The target is ribonuclease VapC from Candidatus Amesbacteria, possibly a single domain of it.

Target sequence: MIILDTSAVVDLAGNKPWAIKAVANQSFFVSVVTLAEVHIGTKLSKNKTEKVALLLEKLFENKLAEVLNIDAKIAYRFATLQSELLNKGLPLAPLDGFIAATALEYKAALVTSDSDFKRVKQLKLITP

Starting antibody Fv, numbered sequentially along each chain: VH: EVQLVQSGAEVKKPGASVKVSCKASGYSIELYGLYWVRQAPGQGLEWIGEIQLIFDYINFNEKFKSRATLTVDTSTSTAYLELSSLRSEDTAVYYCARTGPEFYWGQGTLVTVSS VL: DIQMTQSPSSLSASVGDRVTITCKASQNIYELLAWFQQKPGKAPKGLIRSASTLLSGVPSRFSGSGSGTDFTLTISSLQPEDFATYYCQQHAGEEYTFGQGTKVEIK

Here is the predicted structure of the unmutated complex.
Amino acid sequence: MIILDTSAVVDLAGNKPWAIKAVANQSFFVSVVTLAEVHIGTKLSKNKTEKVALLLEKLFENKLAEVLNIDAKIAYRFATLQSELLNKGLPLAPLDGFIAATALEYKAALVTSDSDFKRVKQLKLITP
Amino acid sequence: EVQLVQSGAEVKKPGASVKVSCKASGYSIELYGLYWVRQAPGQGLEWIGEIQLIFDYINFNEKFKSRATLTVDTSTSTAYLELSSLRSEDTAVYYCARTGPEFYWGQGTLVTVSS
Amino acid sequence: DIQMTQSPSSLSASVGDRVTITCKASQNIYELLAWFQQKPGKAPKGLIRSASTLLSGVPSRFSGSGSGTDFTLTISSLQPEDFATYYCQQHAGEEYTFGQGTKVEIK
Repeated sequence: MIILDTSAVVDLAGNKPWAIKAVANQSFFVSVVTLAEVHIGTKLSKNKTEKVALLLEKLFENKLAEVLNIDAKIAYRFATLQSELLNKGLPLAPLDGFIAATALEYKAALVTSDSDFKRVKQLKLITP
Repeated sequence: EVQLVQSGAEVKKPGASVKVSCKASGYSIELYGLYWVRQAPGQGLEWIGEIQLIFDYINFNEKFKSRATLTVDTSTSTAYLELSSLRSEDTAVYYCARTGPEFYWGQGTLVTVSS
Repeated sequence: DIQMTQSPSSLSASVGDRVTITCKASQNIYELLAWFQQKPGKAPKGLIRSASTLLSGVPSRFSGSGSGTDFTLTISSLQPEDFATYYCQQHAGEEYTFGQGTKVEIK
């Protein structure tokens, strides 16, 4: 099971080979957080995010991608994760923290180009 | 139902070219990657390359890059592998395959290269 | 590019046996690995994607595990229809290389 964060979905829509290879032979998931971030960009008329939103819509319609919601289990996992990182002076941005918590709850690999996720030792990562 | 139907067996002389077709039905050829794979007699599987129209992406095994061409005609939902400058070691069964999340394979096309 | 080494190259087994086949990648391929089954004269058939995800219609006696460089295909109780050659394939590298195959024979 793989989850793409916002950076990976942007790179996939930009036809970056590393992201294409990460999703090859499989379907993937995105957090509702990534869905929100992409649509914030479209409301701000950013051309890049409009291409991302169109790609995701096509993939959702064909069951090549699915959205994961945040529930109470993920919220508790985020609280544990972020409190540990705060104690080390190395917090994630809150939205990235929820994406990491989602990946940990589902025991999924997180596909990302954001090196900040390396702070989460127990998180399986797929990177460029 | 997803199906990949390949063109028939071919016999070629060294130095010639071959063009193998792969007609897709039951899905949109634009949304999934398509592999080309070959298997020489008594040998394992060898990946030749892939084409993914949705990402405008073509990738090759370096061994074939100078001799192989991958194309898709979306109007007929047909993919093609063209392999030029054939040698006897190119004798193999050539497969097309739709990539995951569920894999579908063509029936194979025997290409025989003999003098 | 990424080399895939399967072990063993062949094995003999009886119906009901537990069979284990391994693939080792020359570098980290994360979980970007699929397993295929091929019977003589037939096209390959997908078994497993993403190292451990069982494909539709594949019997539950098949399982996959591993990440990084070391991967395993297990058949928990071998059946007569499972005598075939098995291949792993990685899709992390520039080329999507197959392992050399593992032939599972009766006896």

All structures and effects on binding described here are computed predictions, not measurements.

When VL Y30K is introduced into the starting design, the first baseline, predicted binding holds steady. VL Tyr30, in CDR-L1, lies against target Leu125 and Ile126 and hydrogen-bonds to the Thr127 backbone, whereas lysine only grazes this tail. A few other contacts fade, but a new backbone hydrogen bond from VH Gly100 to target Asn25 may compensate. The baseline keeps tyrosine.

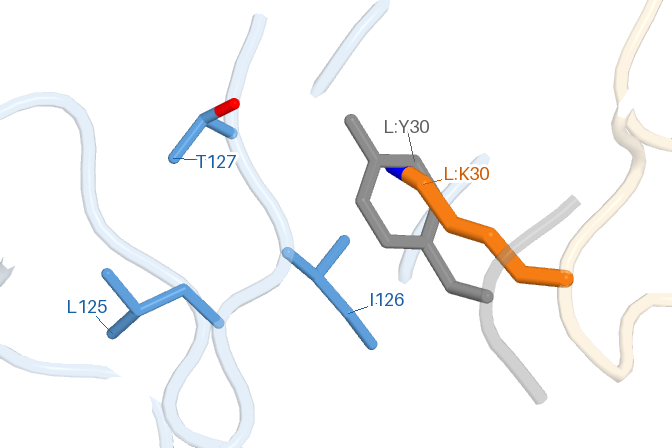
VL Y30K beside target Leu125, Ile126 and Thr127, with the old side chain gray, the new one orange and target residues blue. Dashes in these pictures mark polar contacts in a single prediction; the description keeps to bonds found in a majority of the models.

The VH L31F+F55G variant, modelled with the target, is seemingly a far weaker binder and is dropped. VH Leu31 rests on target Lys58 and Asn62, while VH Phe55, in CDR-H2, fills a hydrophobic patch formed by target Leu12, Ile20 and Leu55. The variant has no reliable pose. Glycine would leave that patch uncovered, though the bulkier residue at VH 31 could also contribute.

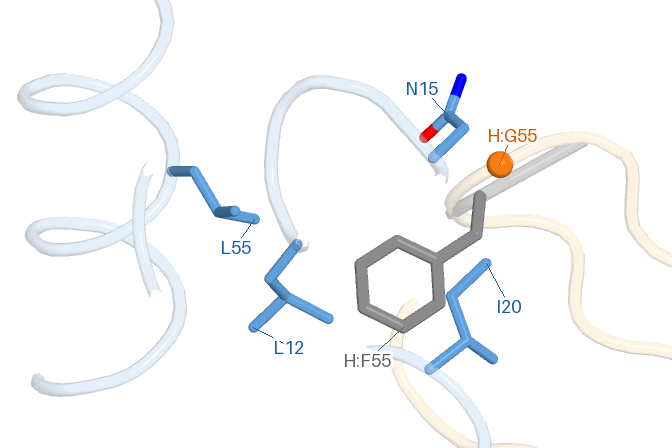
VH F55G with target Leu12, Asn15, Ile20 and Leu55.

Variant VH Y35H + VL H91K shows a large loss in predicted affinity and is set aside. VH Tyr35 hydrogen-bonds to target Asn25, and VL His91 touches target Ala24 and Asn25 while bonding to the Lys21 backbone. The variant cannot be placed confidently. A shorter side chain at VH 35 and a positive charge near target Lys21 are both plausible causes.

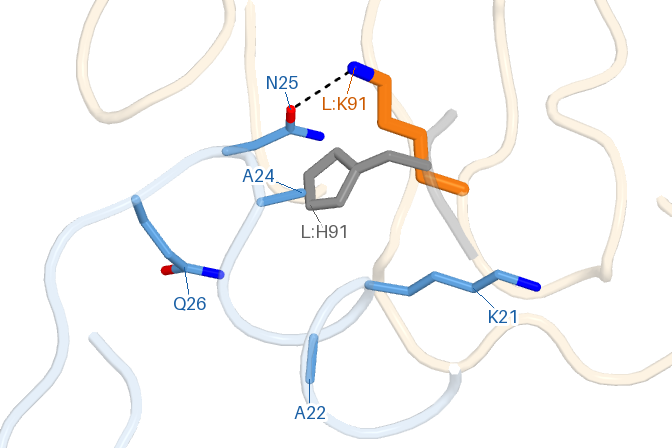
VL H91K with target Lys21, Ala24 and Asn25.

With VH F55L+Y57M, predicted binding declines sharply, so the baseline stands. VH Phe55 and Tyr57 flank target Ile20, and the tyrosine also covers target Pro17. Both replacements are hydrophobic, yet no dependable pose emerges. This suggests that the surface needs the broad face of a ring at one or both positions.

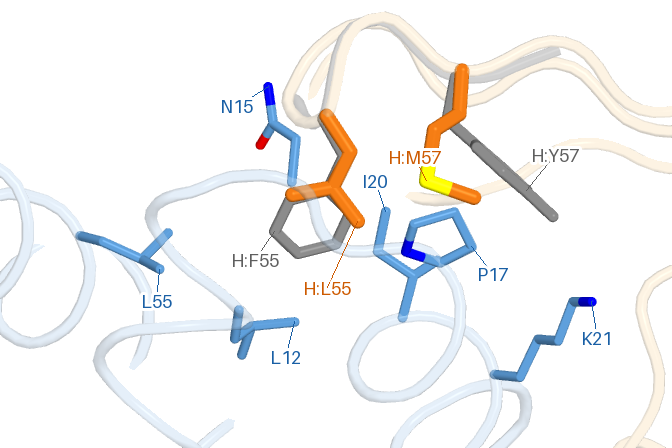
VH F55L+Y57M laid onto the earlier pose, near target Leu12, Pro17, Ile20 and Leu55.

The VH D56E variant is predicted to be no different as a binder and is not kept. Both acids merely brush target Asn15. Although it sits between two rings that make contact, this position seems to gain nothing from extra reach.

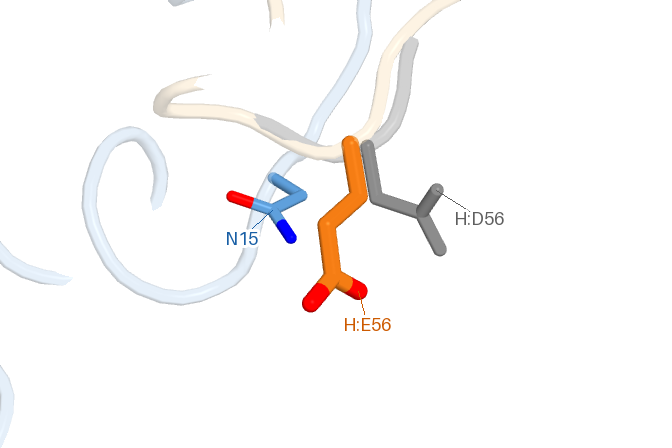
VH D56E beside target Asn15.

Variant VL R49F gives essentially no change in predicted affinity, and arginine stays. This framework position leans on target Gln26 with either side chain, though VH Pro101 loses touch with target Leu64 in the variant. The positive charge appears dispensable.

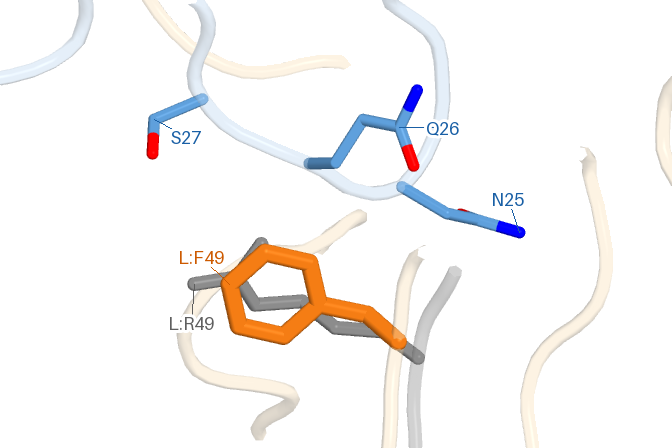
VL R49F with target Asn25, Gln26 and Ser27.

When VL L32I enters the baseline, predicted binding declines, and the edit is discarded. VL Leu32 contacts target Ala22, while isoleucine meets target Ile126 instead. The salt bridge to target Lys21 passes from VL Glu94 to VH Glu50, and other contacts come and go, including the loss of VL His91 against target Ala24. Branching closer to the backbone may disturb the fit, but no single contact explains the result.

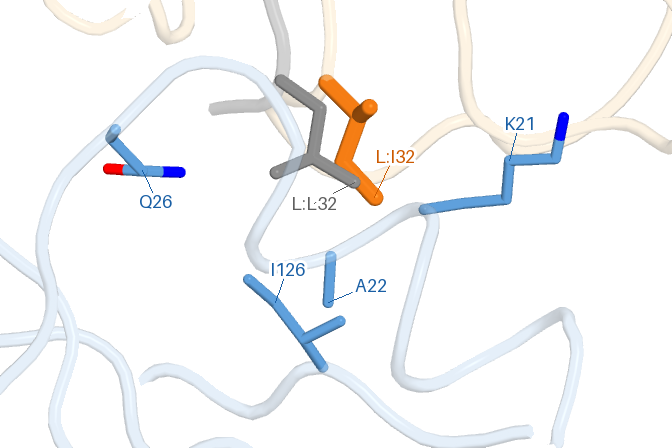
VL L32I with target Lys21, Ala22 and Ile126.

The VL Y96I variant is modelled as a stronger binder and becomes the baseline. VL Tyr96, in CDR-L3, presses on target Lys21, which isoleucine scarcely reaches. That lysine now forms a salt bridge with VH Glu50 and lies against VH Tyr57, and VH Gly100 gains a backbone hydrogen bond to target Asn25. Contacts with target Leu64 and Gln26 thin out, and VL Gly93 loses its bond to the lysine. Removing the ring may let the target settle closer to VH. The salt bridge alone is an unlikely explanation, since it also appeared with VL L32I.

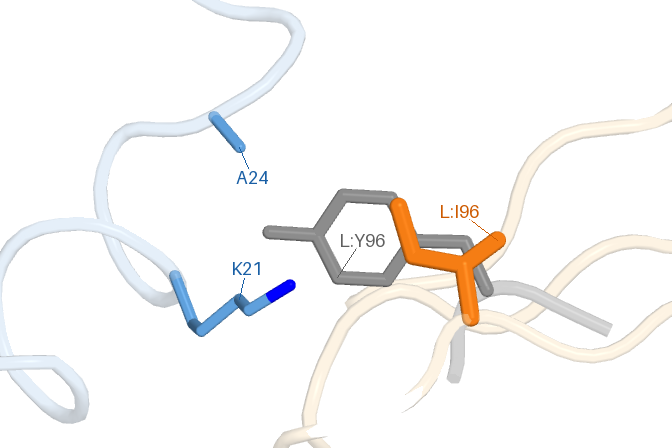
VL Y96I with target Lys21 and Ala24.

Variant VL Y30E brings a loss in predicted affinity and is not retained. Glutamate keeps none of the tyrosine's contacts with target residues 125 to 127, and VH Tyr57 also slips off target Pro17 and Lys21. Lysine was tolerated on the earlier baseline, so a ring may not be essential. The acid may be poorly suited to a hydrophobic tail that ends near the target's terminal carboxylate.

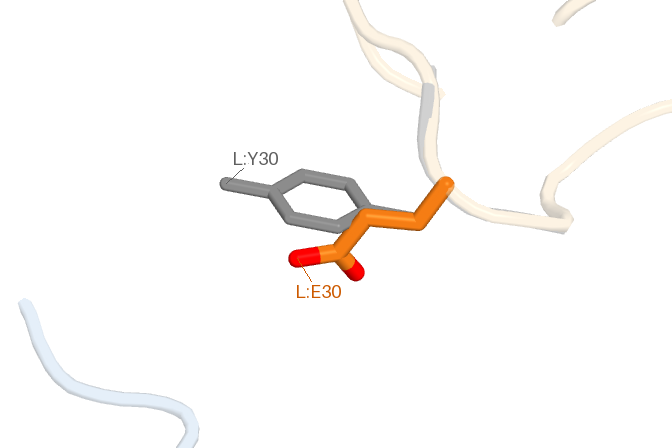
VL Y30E, with the old binder laid onto the new pose and no target residue close enough to draw.

Adding VH G100A + VL R49G lowers predicted binding steeply, so neither edit is kept. In CDR-H3, alanine trades the glycine's backbone hydrogen bond to target Asn25 for packing against Asn25 and Gln26, and VH Pro101 loses target Gln26. Glycine at VL 49 removes an already faint contact. The methyl may crowd the target loop, or the lost VL side chain may have supported CDR-H3. This step cannot separate the two.

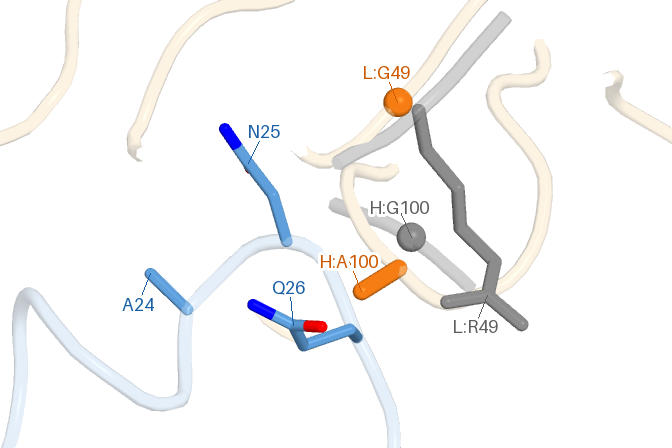
VH G100A + VL R49G with target Ala24, Asn25 and Gln26.

The VH E50D+F55Y variant is predicted to bind about as well as the baseline, which remains in place. VH Tyr55 preserves the phenylalanine's contacts with target Leu12, Ile20, Val23 and Leu55, along with the backbone hydrogen bond to target Asn15. The shorter VH Asp50 loses the salt bridge to target Lys21, while VL Gly93 regains its bond there. Unless the edits offset each other, either ring serves and the salt bridge is replaceable.

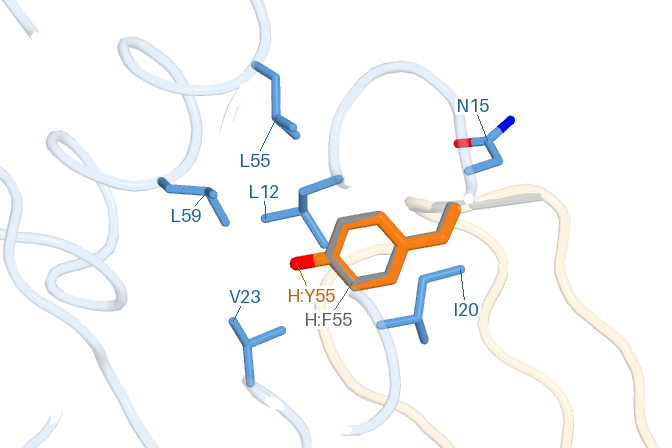
VH F55Y with target Leu12, Asn15, Ile20, Val23 and Leu55.

Variant VH T99D shows a loss in predicted affinity and goes no further. Threonine only skims target Asn25, whereas aspartate sits against it and bonds to its backbone. VL Gln89 also gains a hydrogen bond to that asparagine, but VH Gly100 loses its own. Enclosing a charge here may cost more than the new bonds return.

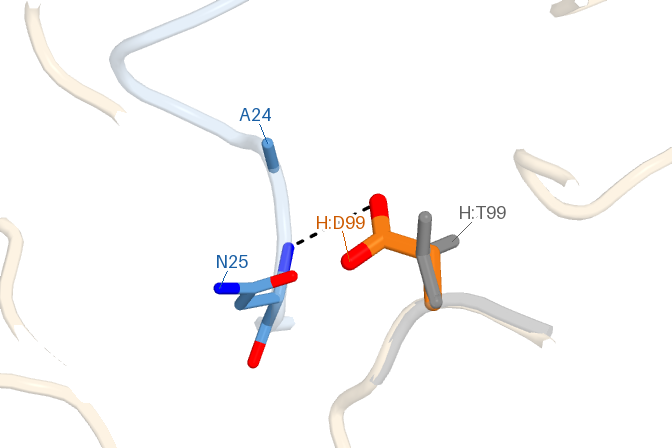
VH T99D with target Ala24 and Asn25.

When VH Y57L + VL R49H is introduced, predicted binding declines, and the baseline is unchanged. VH Tyr57 spans target Pro17, Ile20 and Lys21, but leucine hardly reaches Ile20. Histidine at VL 49 stays as marginal as arginine. The missing ring is the likelier cause, although it is not tested alone.

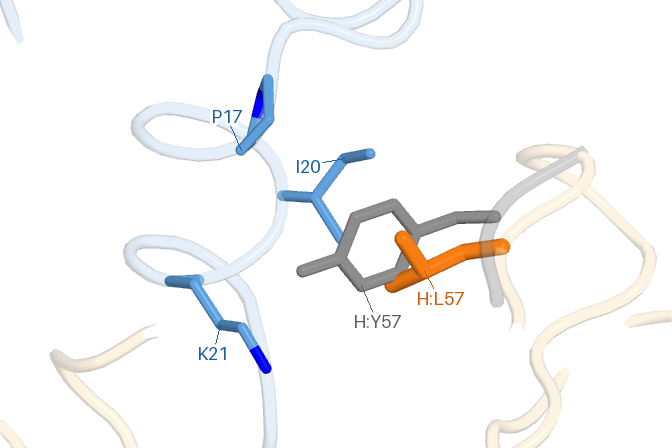
VH Y57L with target Pro17, Ile20 and Lys21.

The VL I29V+H91N variant, modelled in complex, is seemingly a stronger binder, and both edits join the baseline. VL 29 makes no lasting target contact in either form. Asparagine at VL 91 touches target Lys21, Ala24 and Asn25 more lightly than histidine did, while VH Thr99 gains a hydrogen bond to the target Ala24 backbone and VH Pro101 leaves target Gln26. A smaller residue may again make room for the target helix, but an indirect effect of the valine cannot be excluded.

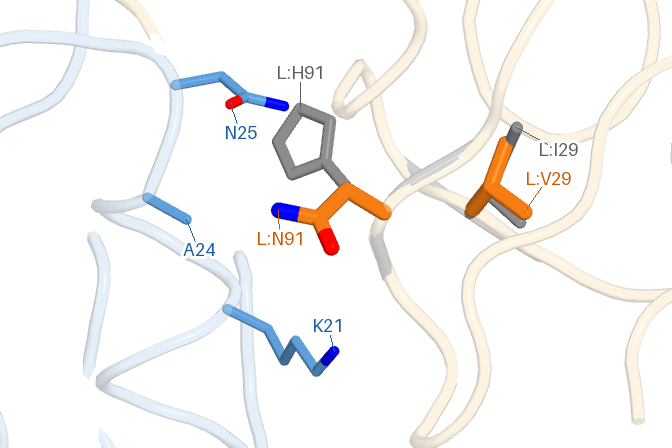
VL I29V+H91N with target Lys21, Ala24 and Asn25.

Variant VH Q52W gives a gain in predicted affinity and is carried forward. Glutamine, in CDR-H2, barely meets target Ile20 and Ala24, while tryptophan lies against both. VH Pro101 recovers target Gln26, although VH Phe55 loses target Val23 and VH Tyr57 loses target Lys21. The broad indole probably covers a nonpolar helix face that glutamine left underused.

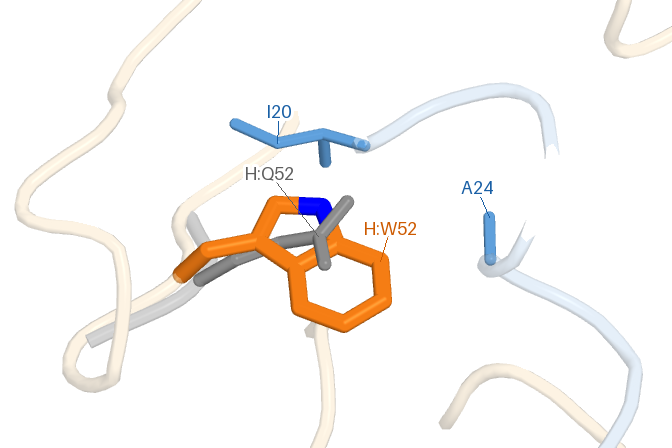
VH Q52W with target Ile20 and Ala24.

The best design combines VH Q52W with VL I29V+H91N+Y96I. It has a confidently modelled interface and is predicted to bind far better than the starting design.

Final sequence: VH: EVQLVQSGAEVKKPGASVKVSCKASGYSIELYGLYWVRQAPGQGLEWIGEIWLIFDYINFNEKFKSRATLTVDTSTSTAYLELSSLRSEDTAVYYCARTGPEFYWGQGTLVTVSS VL: DIQMTQSPSSLSASVGDRVTITCKASQNVYELLAWFQQKPGKAPKGLIRSASTLLSGVPSRFSGSGSGTDFTLTISSLQPEDFATYYCQQNAGEEITFGQGTKVEIK

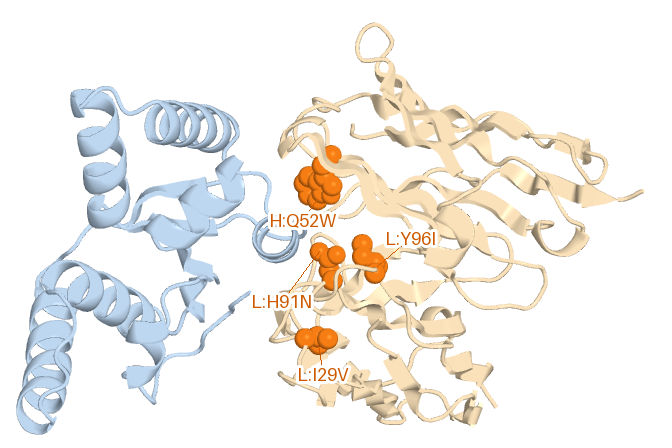
The final complex, with the target pale blue, the binder pale orange and side chains that differ from the start as orange spheres.

The predictions favor aromatic cover from CDR-H2 over the target's hydrophobic helices: tryptophan at VH 52 on Ile20 and Ala24, phenylalanine or probably tyrosine at VH 55 on Leu12, Ile20 and Leu55, and tyrosine at VH 57 on Pro17 and Ile20. Around target Lys21 to Asn25 they favor smaller side chains, with isoleucine at VL 96 and probably asparagine at VL 91, which bonds to the Lys21 backbone in the final model. Threonine at VH 99 and glycine at VH 100 supply hydrogen bonds to target Ala24 and Asn25, and leucine at VL 32 and tyrosine at VL 30 cover target Ala22 and the tail. VH 56 and VL 49 tolerate some change, and the VH Glu50 salt bridge appears optional.

The predictions disfavor acids at VH 99 and VL 30 and isoleucine at VL 32. On the evidence of paired edits only, they also caution against removing the CDR-H2 rings, shortening VH Tyr35, placing lysine at VL 91, enlarging VH Leu31 or Gly100, or reducing VL 49 to glycine.